# Side-chain replacements in a minibinder for a bacterial E3 ligase

The target is a bacterial RING-type E3 ubiquitin transferase.

Target sequence: MSQTEVLAIWGAVTGTIGTVAGLLGLWLRFRQHGLDKAKLLCESSFGFDSPSRTLHKLTVRSIGRRPVSIDNIKYFITPRDWKQRLIKSWHHKKGRWLWHQEPKQKIKLGEGEKTEIGISLPNGIAITEIYKVEVVDQAGKAWPVNWETSSRLQKVATQETLDELAKENDKRVVSATGYRLGEKYFLETKFNTKPSRSGTPCGRSFWFLDTKKYQEKLQSIKDIQFDQFLSGDIEELS

Starting binder: DPERAIKDAIYLLQYAKKNGVSPEEKEQIIAYAKYVVTEAGPDANPDLVRELIFARALLSDDEDSITYVF

All structures and outcomes here are model predictions, untested by experiment.

## 1. S65E, T67E, F70Q

In the starting binder, our first baseline, Ser65 rests on the target's Phe206, Thr67 hydrogen-bonds to its Arg204, and the terminal Phe70 lies against its Lys190 and Cys202. Does this mutant gain or lose predicted affinity?

It loses heavily, with no reliable bound structure, so the baseline stays. Two nearby glutamates may repel each other and unsettle the binder's strand, but no replacement is tested alone.

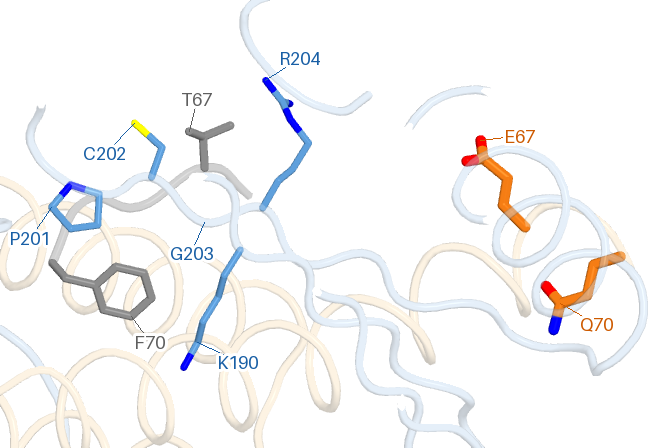
F70Q and T67E overlaid near target Lys190, Cys202 and Arg204, with old side chains gray, new ones orange and target residues blue. These views use one predicted model apiece and draw its polar contacts as dashes; the text goes by what most predictions agree on, which may be fewer bonds.

## 2. F54I, R56K, L58M, D64S

On binder helix 3, Phe54 and Leu58 cover the target's Tyr179, Leu181 and Phe186 patch. Arg56 grazes target Trp207, with which the strand's Asp64 pairs backbones. What do these replacements do to the modelled strength of the complex?

They weaken it. Met58 reaches target Leu181 and Phe186, but Ile54 only skims the patch and Ser64 loses the backbone bond. Poorer hydrophobic coverage and strand pairing probably both contribute.

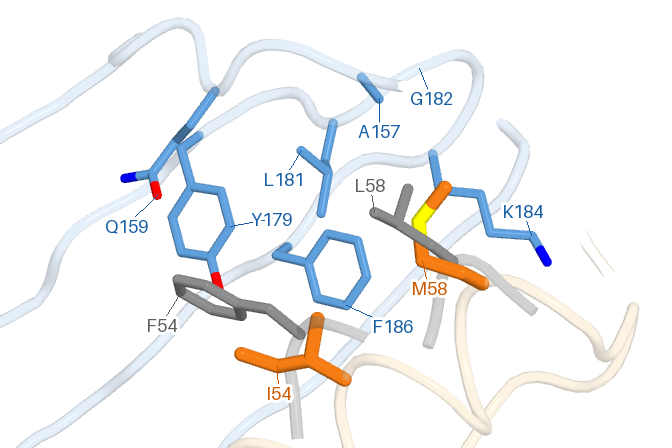
L58M and F54I beside target Tyr179, Leu181 and Phe186.

## 3. R50M, L58V, F70N

On binder helix 3, Arg50 forms a salt bridge with target Glu188 and hydrogen-bonds to Tyr179. Leu58 contacts target Leu181, and Phe70 target Lys190 and Cys202. Is the mutant expected to engage more strongly?

No, far less strongly, and its placement is uncertain. Methionine cannot keep the salt bridge, and the shorter valine may cover less hydrophobic surface.

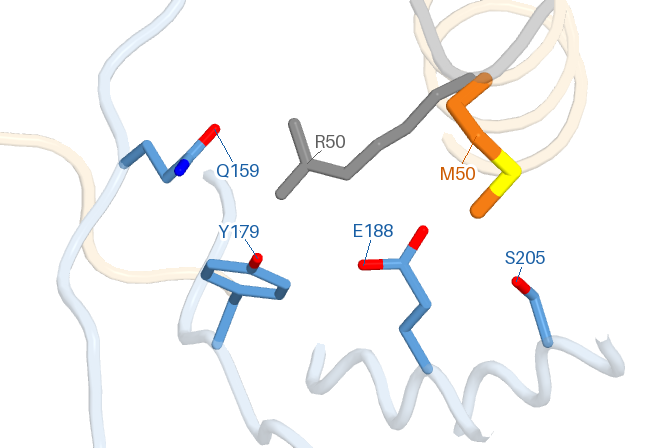
R50M overlaid near target Tyr179 and Glu188.

## 4. Y11K, Q14E, F54Y

On binder helix 1, Tyr11 nestles among target residues including Phe46, Ile127 and Leu153, the last also touched by Gln14. Phe54 covers the patch around target Leu181. Does predicted affinity rise or fall?

It falls sharply, and no dependable complex emerges. Putting charges and a hydroxyl against largely nonpolar surfaces may cost too much in lost hydration.

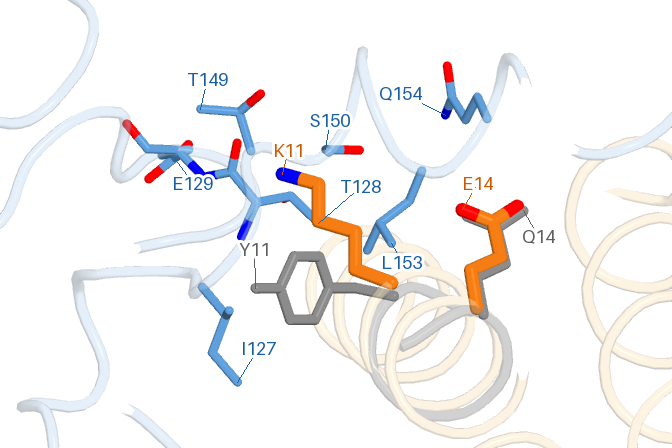
Y11K and Q14E overlaid near target Ile127, Thr128 and Leu153.

## 5. Y11F, K18N, Y32W, D64F

The binder's Tyr11 hydrogen-bonds to the backbone of target Glu148, whose charge pairs with binder Lys18. Tyr32, on helix 2, lies against target Phe48, and Asp64 against target Trp207. What happens to the computed strength of the complex?

It drops greatly, leaving no trustworthy structure. Removing the hydroxyl and charge that engage Glu148 could matter, as could the added bulk at 32 and 64.

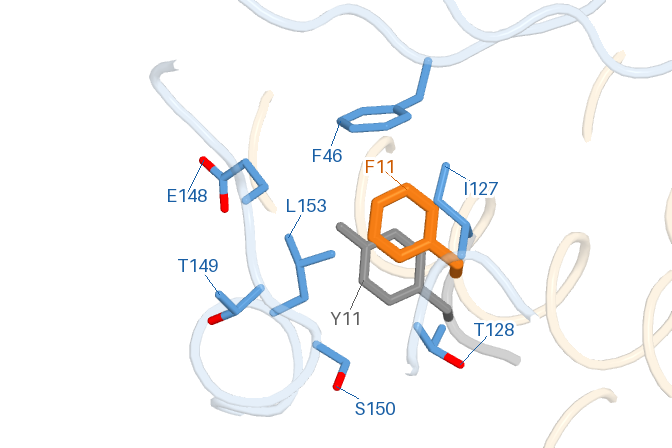
Y11F among target Phe46, Ile127, Glu148 and Leu153.

## 6. Y32F, I53L, E63D, F70I

The binder's loop residue Glu63 forms a salt bridge with target Lys213 and bonds to the Leu209 backbone. Tyr32 contacts target Phe48, Ile53 brushes target Trp207, and Phe70 meets target Cys202. Will these conservative replacements strengthen predicted binding?

No, it becomes much weaker, with no clear docking. Aspartate keeps the charge but is one carbon shorter, so it may fall short of Glu63's partners.

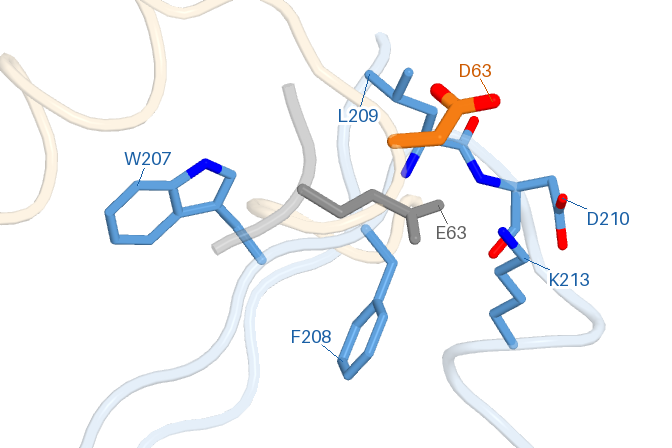
E63D overlaid near target Leu209, Asp210 and Lys213.

## 7. K18I, I53Y, V69L

The binder's Lys18 pairs with target Glu148, Ile53 lightly touches target Phe186, Ser205 and Trp207, and Val69 rests on target Thr200. Does this mutant gain or lose modelled affinity?

It loses a great deal and cannot be placed reliably. Isoleucine forfeits the salt bridge, and tyrosine may be too large for position 53.

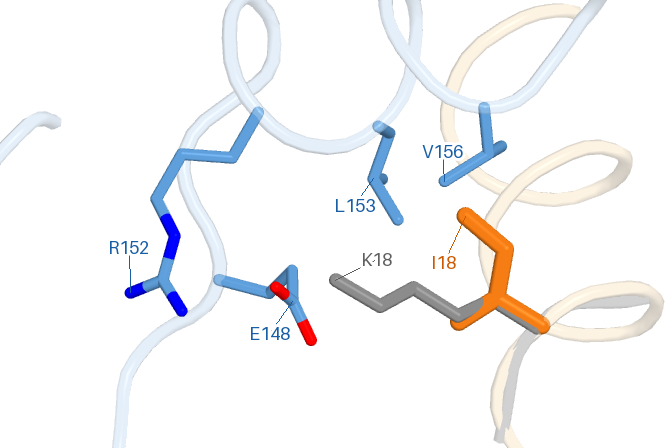
K18I overlaid near target Glu148, Arg152 and Leu153.

## 8. D8G, Y15D, K18Y, I66W

On binder helix 1, Asp8 bonds to the target backbone at Ile127 and Thr128, Tyr15 covers target Phe46, and Lys18 pairs with target Glu148. The strand's Ile66 leans on target Trp207. How does the complex fare in the prediction?

It is far weaker, with no settled arrangement. Helix 1 gives up both polar and aromatic partners for the target, and glycine may also loosen the helix.

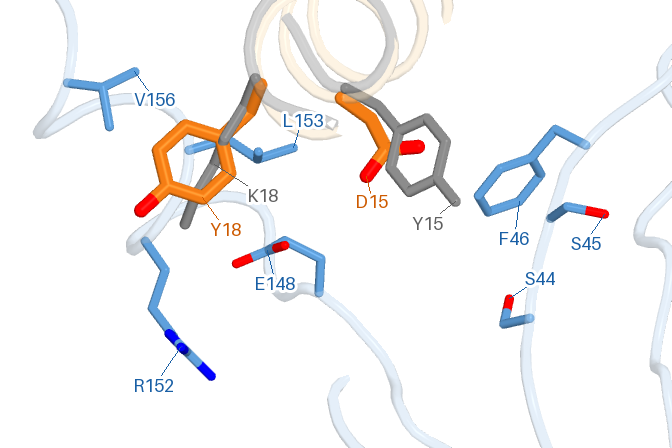
K18Y and Y15D overlaid near target Ser44, Phe46 and Glu148.

## 9. Y15M, E51S, Y68E, F70I

The binder's Tyr68 hydrogen-bonds to target Glu188 and pairs backbones with Gly203. Tyr15 contacts target Phe46, Glu51 grazes target Gln154, and Phe70 meets target Cys202. Should we expect stronger engagement?

No, much weaker, and the model finds no convincing fit. One plausible cause is repulsion between the new Glu68 and target Glu188.

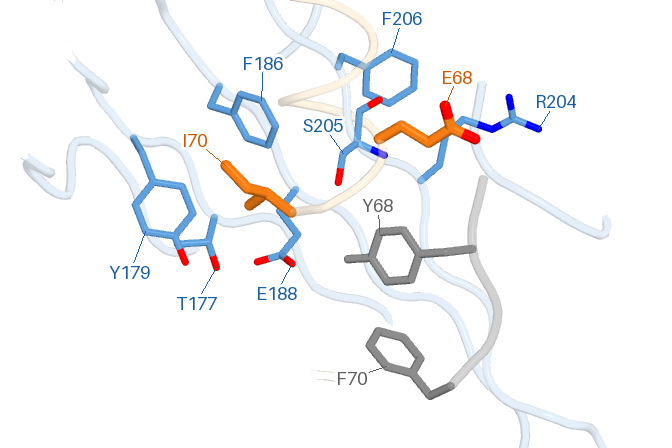
Y68E and F70I overlaid near target Tyr179, Glu188 and Arg204.

## 10. D8L, Q28R, E63G

The binder's Asp8 and Glu63 both hydrogen-bond to the target backbone, and Glu63 also pairs with target Lys213. Gln28, on helix 2, rests on target Phe48. Is predicted affinity gained or lost?

It is lost by a wide margin, and the geometry is unresolved. Neither leucine nor glycine can supply a carboxylate's hydrogen bonds, which may explain the drop.

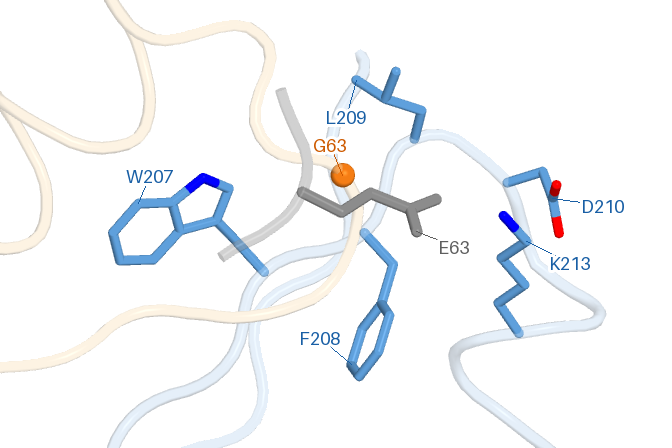
E63G overlaid near target Phe208, Leu209 and Lys213.

## 11. I53L, T67E, F70Q

The binder's Ile53 skims target Trp207, Thr67 bonds to target Arg204, and Phe70 lies against target Lys190 and Cys202. What does this combination do to the modelled complex?

It weakens it severely, leaving no credible placement. The contacts do not explain this well, since glutamate would seem to suit a neighboring arginine.

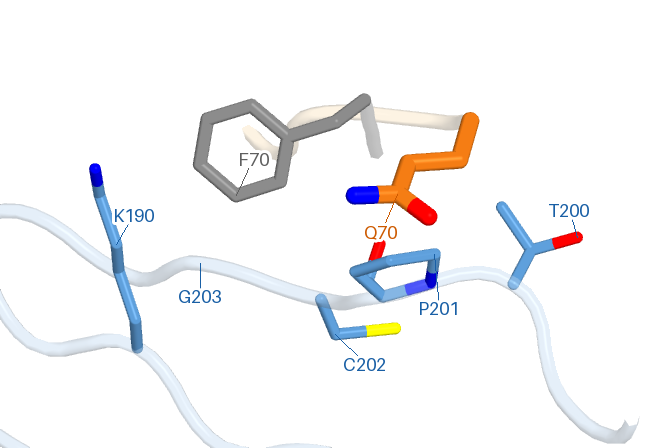
F70Q overlaid near target Lys190 and Cys202.

## 12. D8L, Y35F, L58F, S65I

The binder's Asp8 bonds to the backbone of target Ile127 and Thr128. Tyr35, Leu58 and Ser65 touch target Ser52, Leu181 and Phe206, respectively. Will a more hydrophobic face engage more strongly in the model?

No, far less strongly, with no well-defined complex. Leucine drops Asp8's polar bonds, and a rigid ring at 58 may crowd target Leu181.

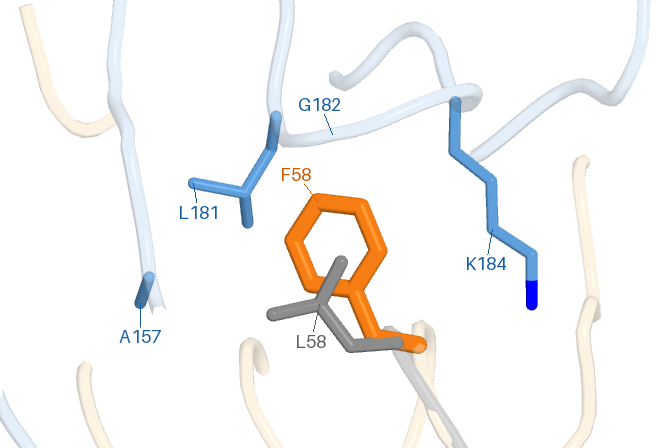
L58F overlaid near target Leu181, Gly182 and Lys184.

## 13. K7N, D8Y, R56F, V69L

The binder's Lys7 brushes target Thr128, whose backbone bonds to Asp8. Arg56 grazes target Trp207, and Val69 sits on target Thr200. Does computed affinity go up or down?

It goes far down, and the docking is uncertain. Every mutant lacking Asp8 has fared badly, which suggests it matters to this baseline, though other replacements always accompany its loss.

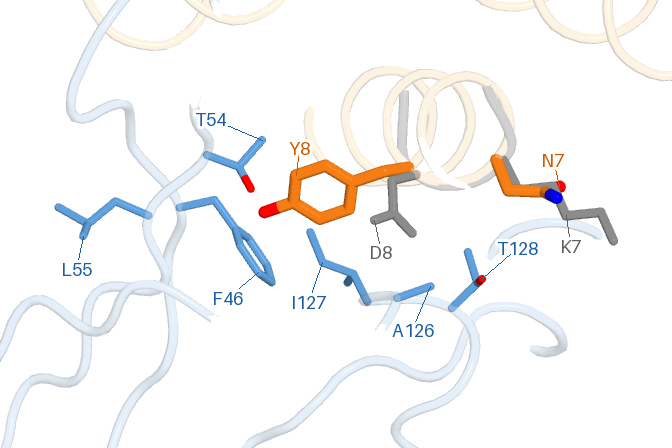
D8Y and K7N overlaid near target Ala126, Ile127 and Thr128.

## 14. K34R, R56L, F70Q

Lys34, on binder helix 2, has no lasting target contact. Arg56 hardly reaches target Trp207, and Phe70 lies against target Lys190 and Cys202. What happens to the predicted strength of the complex?

It increases, and this mutant becomes the baseline. Leu56 and binder Ser60 now settle against target Trp207, which Arg34 grazes. Gln70 keeps the Cys202 contact, while binder Arg4 loses its salt bridge to target Glu129. Leucine plausibly suits the nonpolar indole face, although the credit cannot be divided among the replacements.

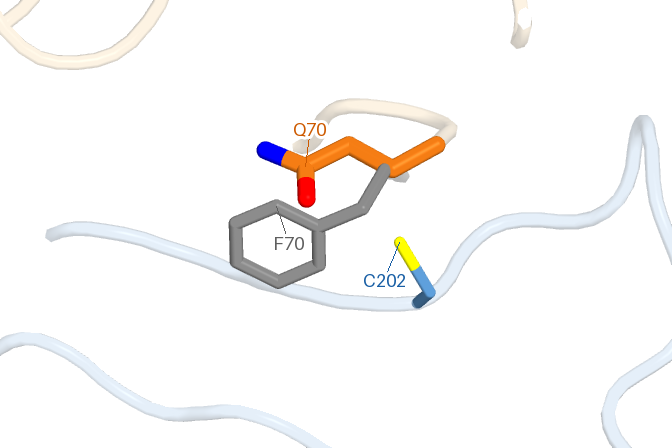
F70Q overlaid near target Cys202.

## 15. Q14L, L59M, S60T, D64Y

In the new baseline, Gln14 and Leu59 lightly touch target Asp49 and Lys184, respectively. Ser60 and Asp64 both lie against target Trp207. Is this mutant predicted to engage more strongly?

No, much less strongly. Leu14 gains packing with target Leu153, Gln154 and Val156, Met59 stays peripheral, and Tyr64 keeps the backbone bond to Trp207. However, Thr60 no longer packs there, and binder Ser65 and Tyr68 lose contacts with target Arg204 and Cys202. A looser strand may contribute, but hardly explains so large a loss.

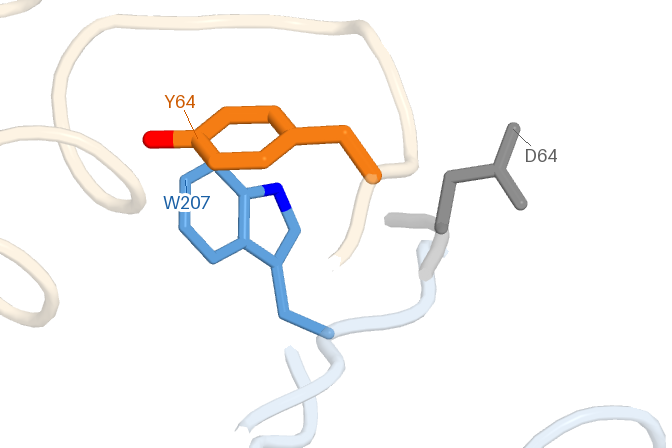
D64Y beside target Trp207.

## 16. L59V, D64H, I66V, Y68D

The binder's Asp64, Ile66 and Tyr68 pair backbones with the target strand from Trp207 to Cys202 and pack against it. Leu59 grazes target Lys184. Does the mutant gain or lose expected affinity?

It loses badly, with no reliable structure. Smaller side chains at 66 and 68 may uncover the paired strands, and aspartate generally forms strands poorly.

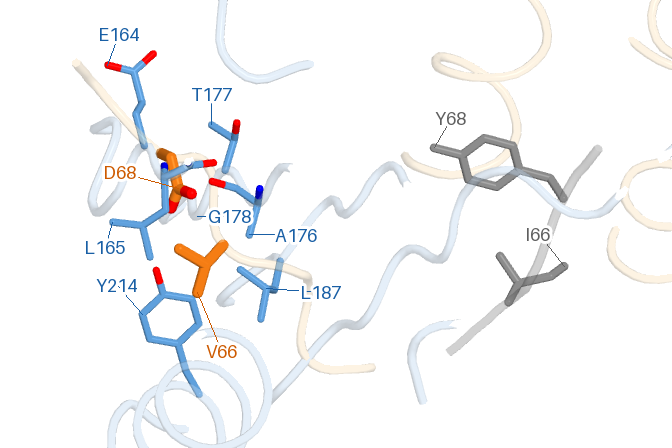
Y68D and I66V overlaid, with target Ala176, Thr177 and Leu187.

## 17. K17R, I53L, D64G, T67E

Lys17, on binder helix 1, makes no consistent target contact, and Ile53 brushes target Ser205. Asp64 pairs with target Trp207, and Thr67 now rests on target Pro201. What do these replacements do to the modelled strength of the complex?

They strengthen it and are kept. The binder shifts: Arg17 bonds to the backbone of target Val156, and Glu67 forms a salt bridge with target Arg204 despite the nearby Glu236. Gly64 retains the backbone pairing, while Leu53 has no steady partner. Binder Leu56 gives up its packing with Trp207, and Arg50 trades target Glu188 for Asp49. The new polar links may drive the gain, perhaps with glycine easing the shift.

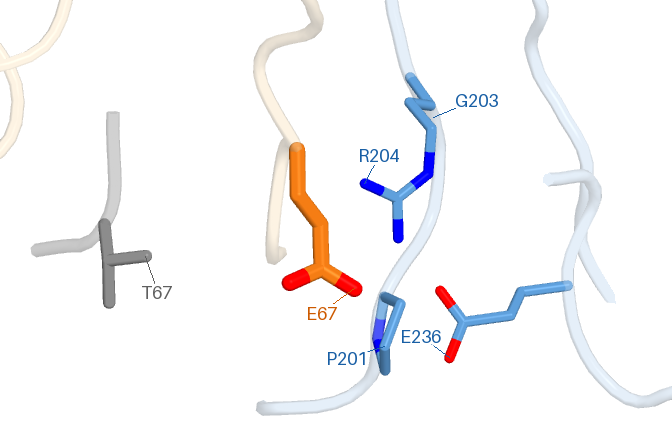
T67E overlaid near target Pro201, Arg204 and Glu236.

## What this target wants from a binder

The best design by prediction is mutant 17, carrying K17R, K34R, I53L, R56L, D64G, T67E and F70Q: DPERAIKDAIYLLQYARKNGVSPEEKEQIIAYARYVVTEAGPDANPDLVRELLFALALLSDDEGSIEYVQ

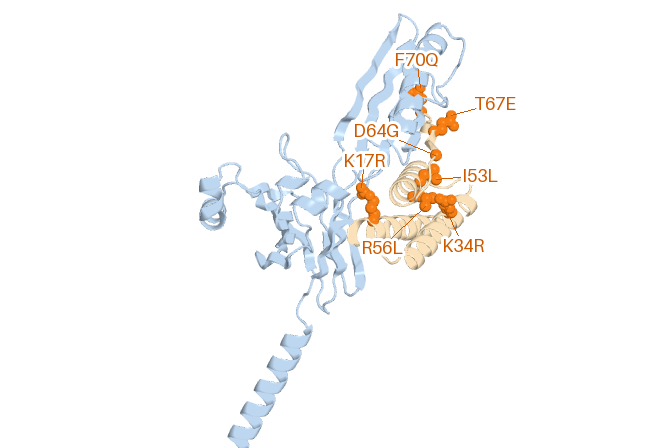
The final complex, with the target pale blue, the binder pale orange and side chains that differ from the start as orange spheres.

This design contains every replacement from the much weaker-ranked mutant 11, so the predicted value of a side chain depends on the rest of the binder.

The predictions favor a binder strand, residues 64 to 69, paired with the target's Cys202 to Trp207. It carries hydrophobic Ile66 against target Trp207, aromatic Tyr68 over the target strand and acidic Glu67 beside target Arg204. At one end, the binder's long, acidic Glu63 reaches target Lys213; at the other, polar Gln70 bonds to target Asn192 and the Arg197 backbone.

On binder helix 3, they favor nonpolar Phe54 and Leu58 against target Phe48, Leu181 and Phe186, with Arg50 and Glu51 meeting opposite charges on target Asp49 and Lys57. On helix 1, long basic side chains at 17 and 18 reach target Val156 and Glu148.

Because no replacement is isolated, the cautions are tentative. The predictions argue against shortening binder Glu63, making position 68 acidic, putting a ring at 64, or replacing Phe54, Leu58 or Lys18. In the starting arrangement, Asp8, Tyr11 and Tyr15 also appear best left alone.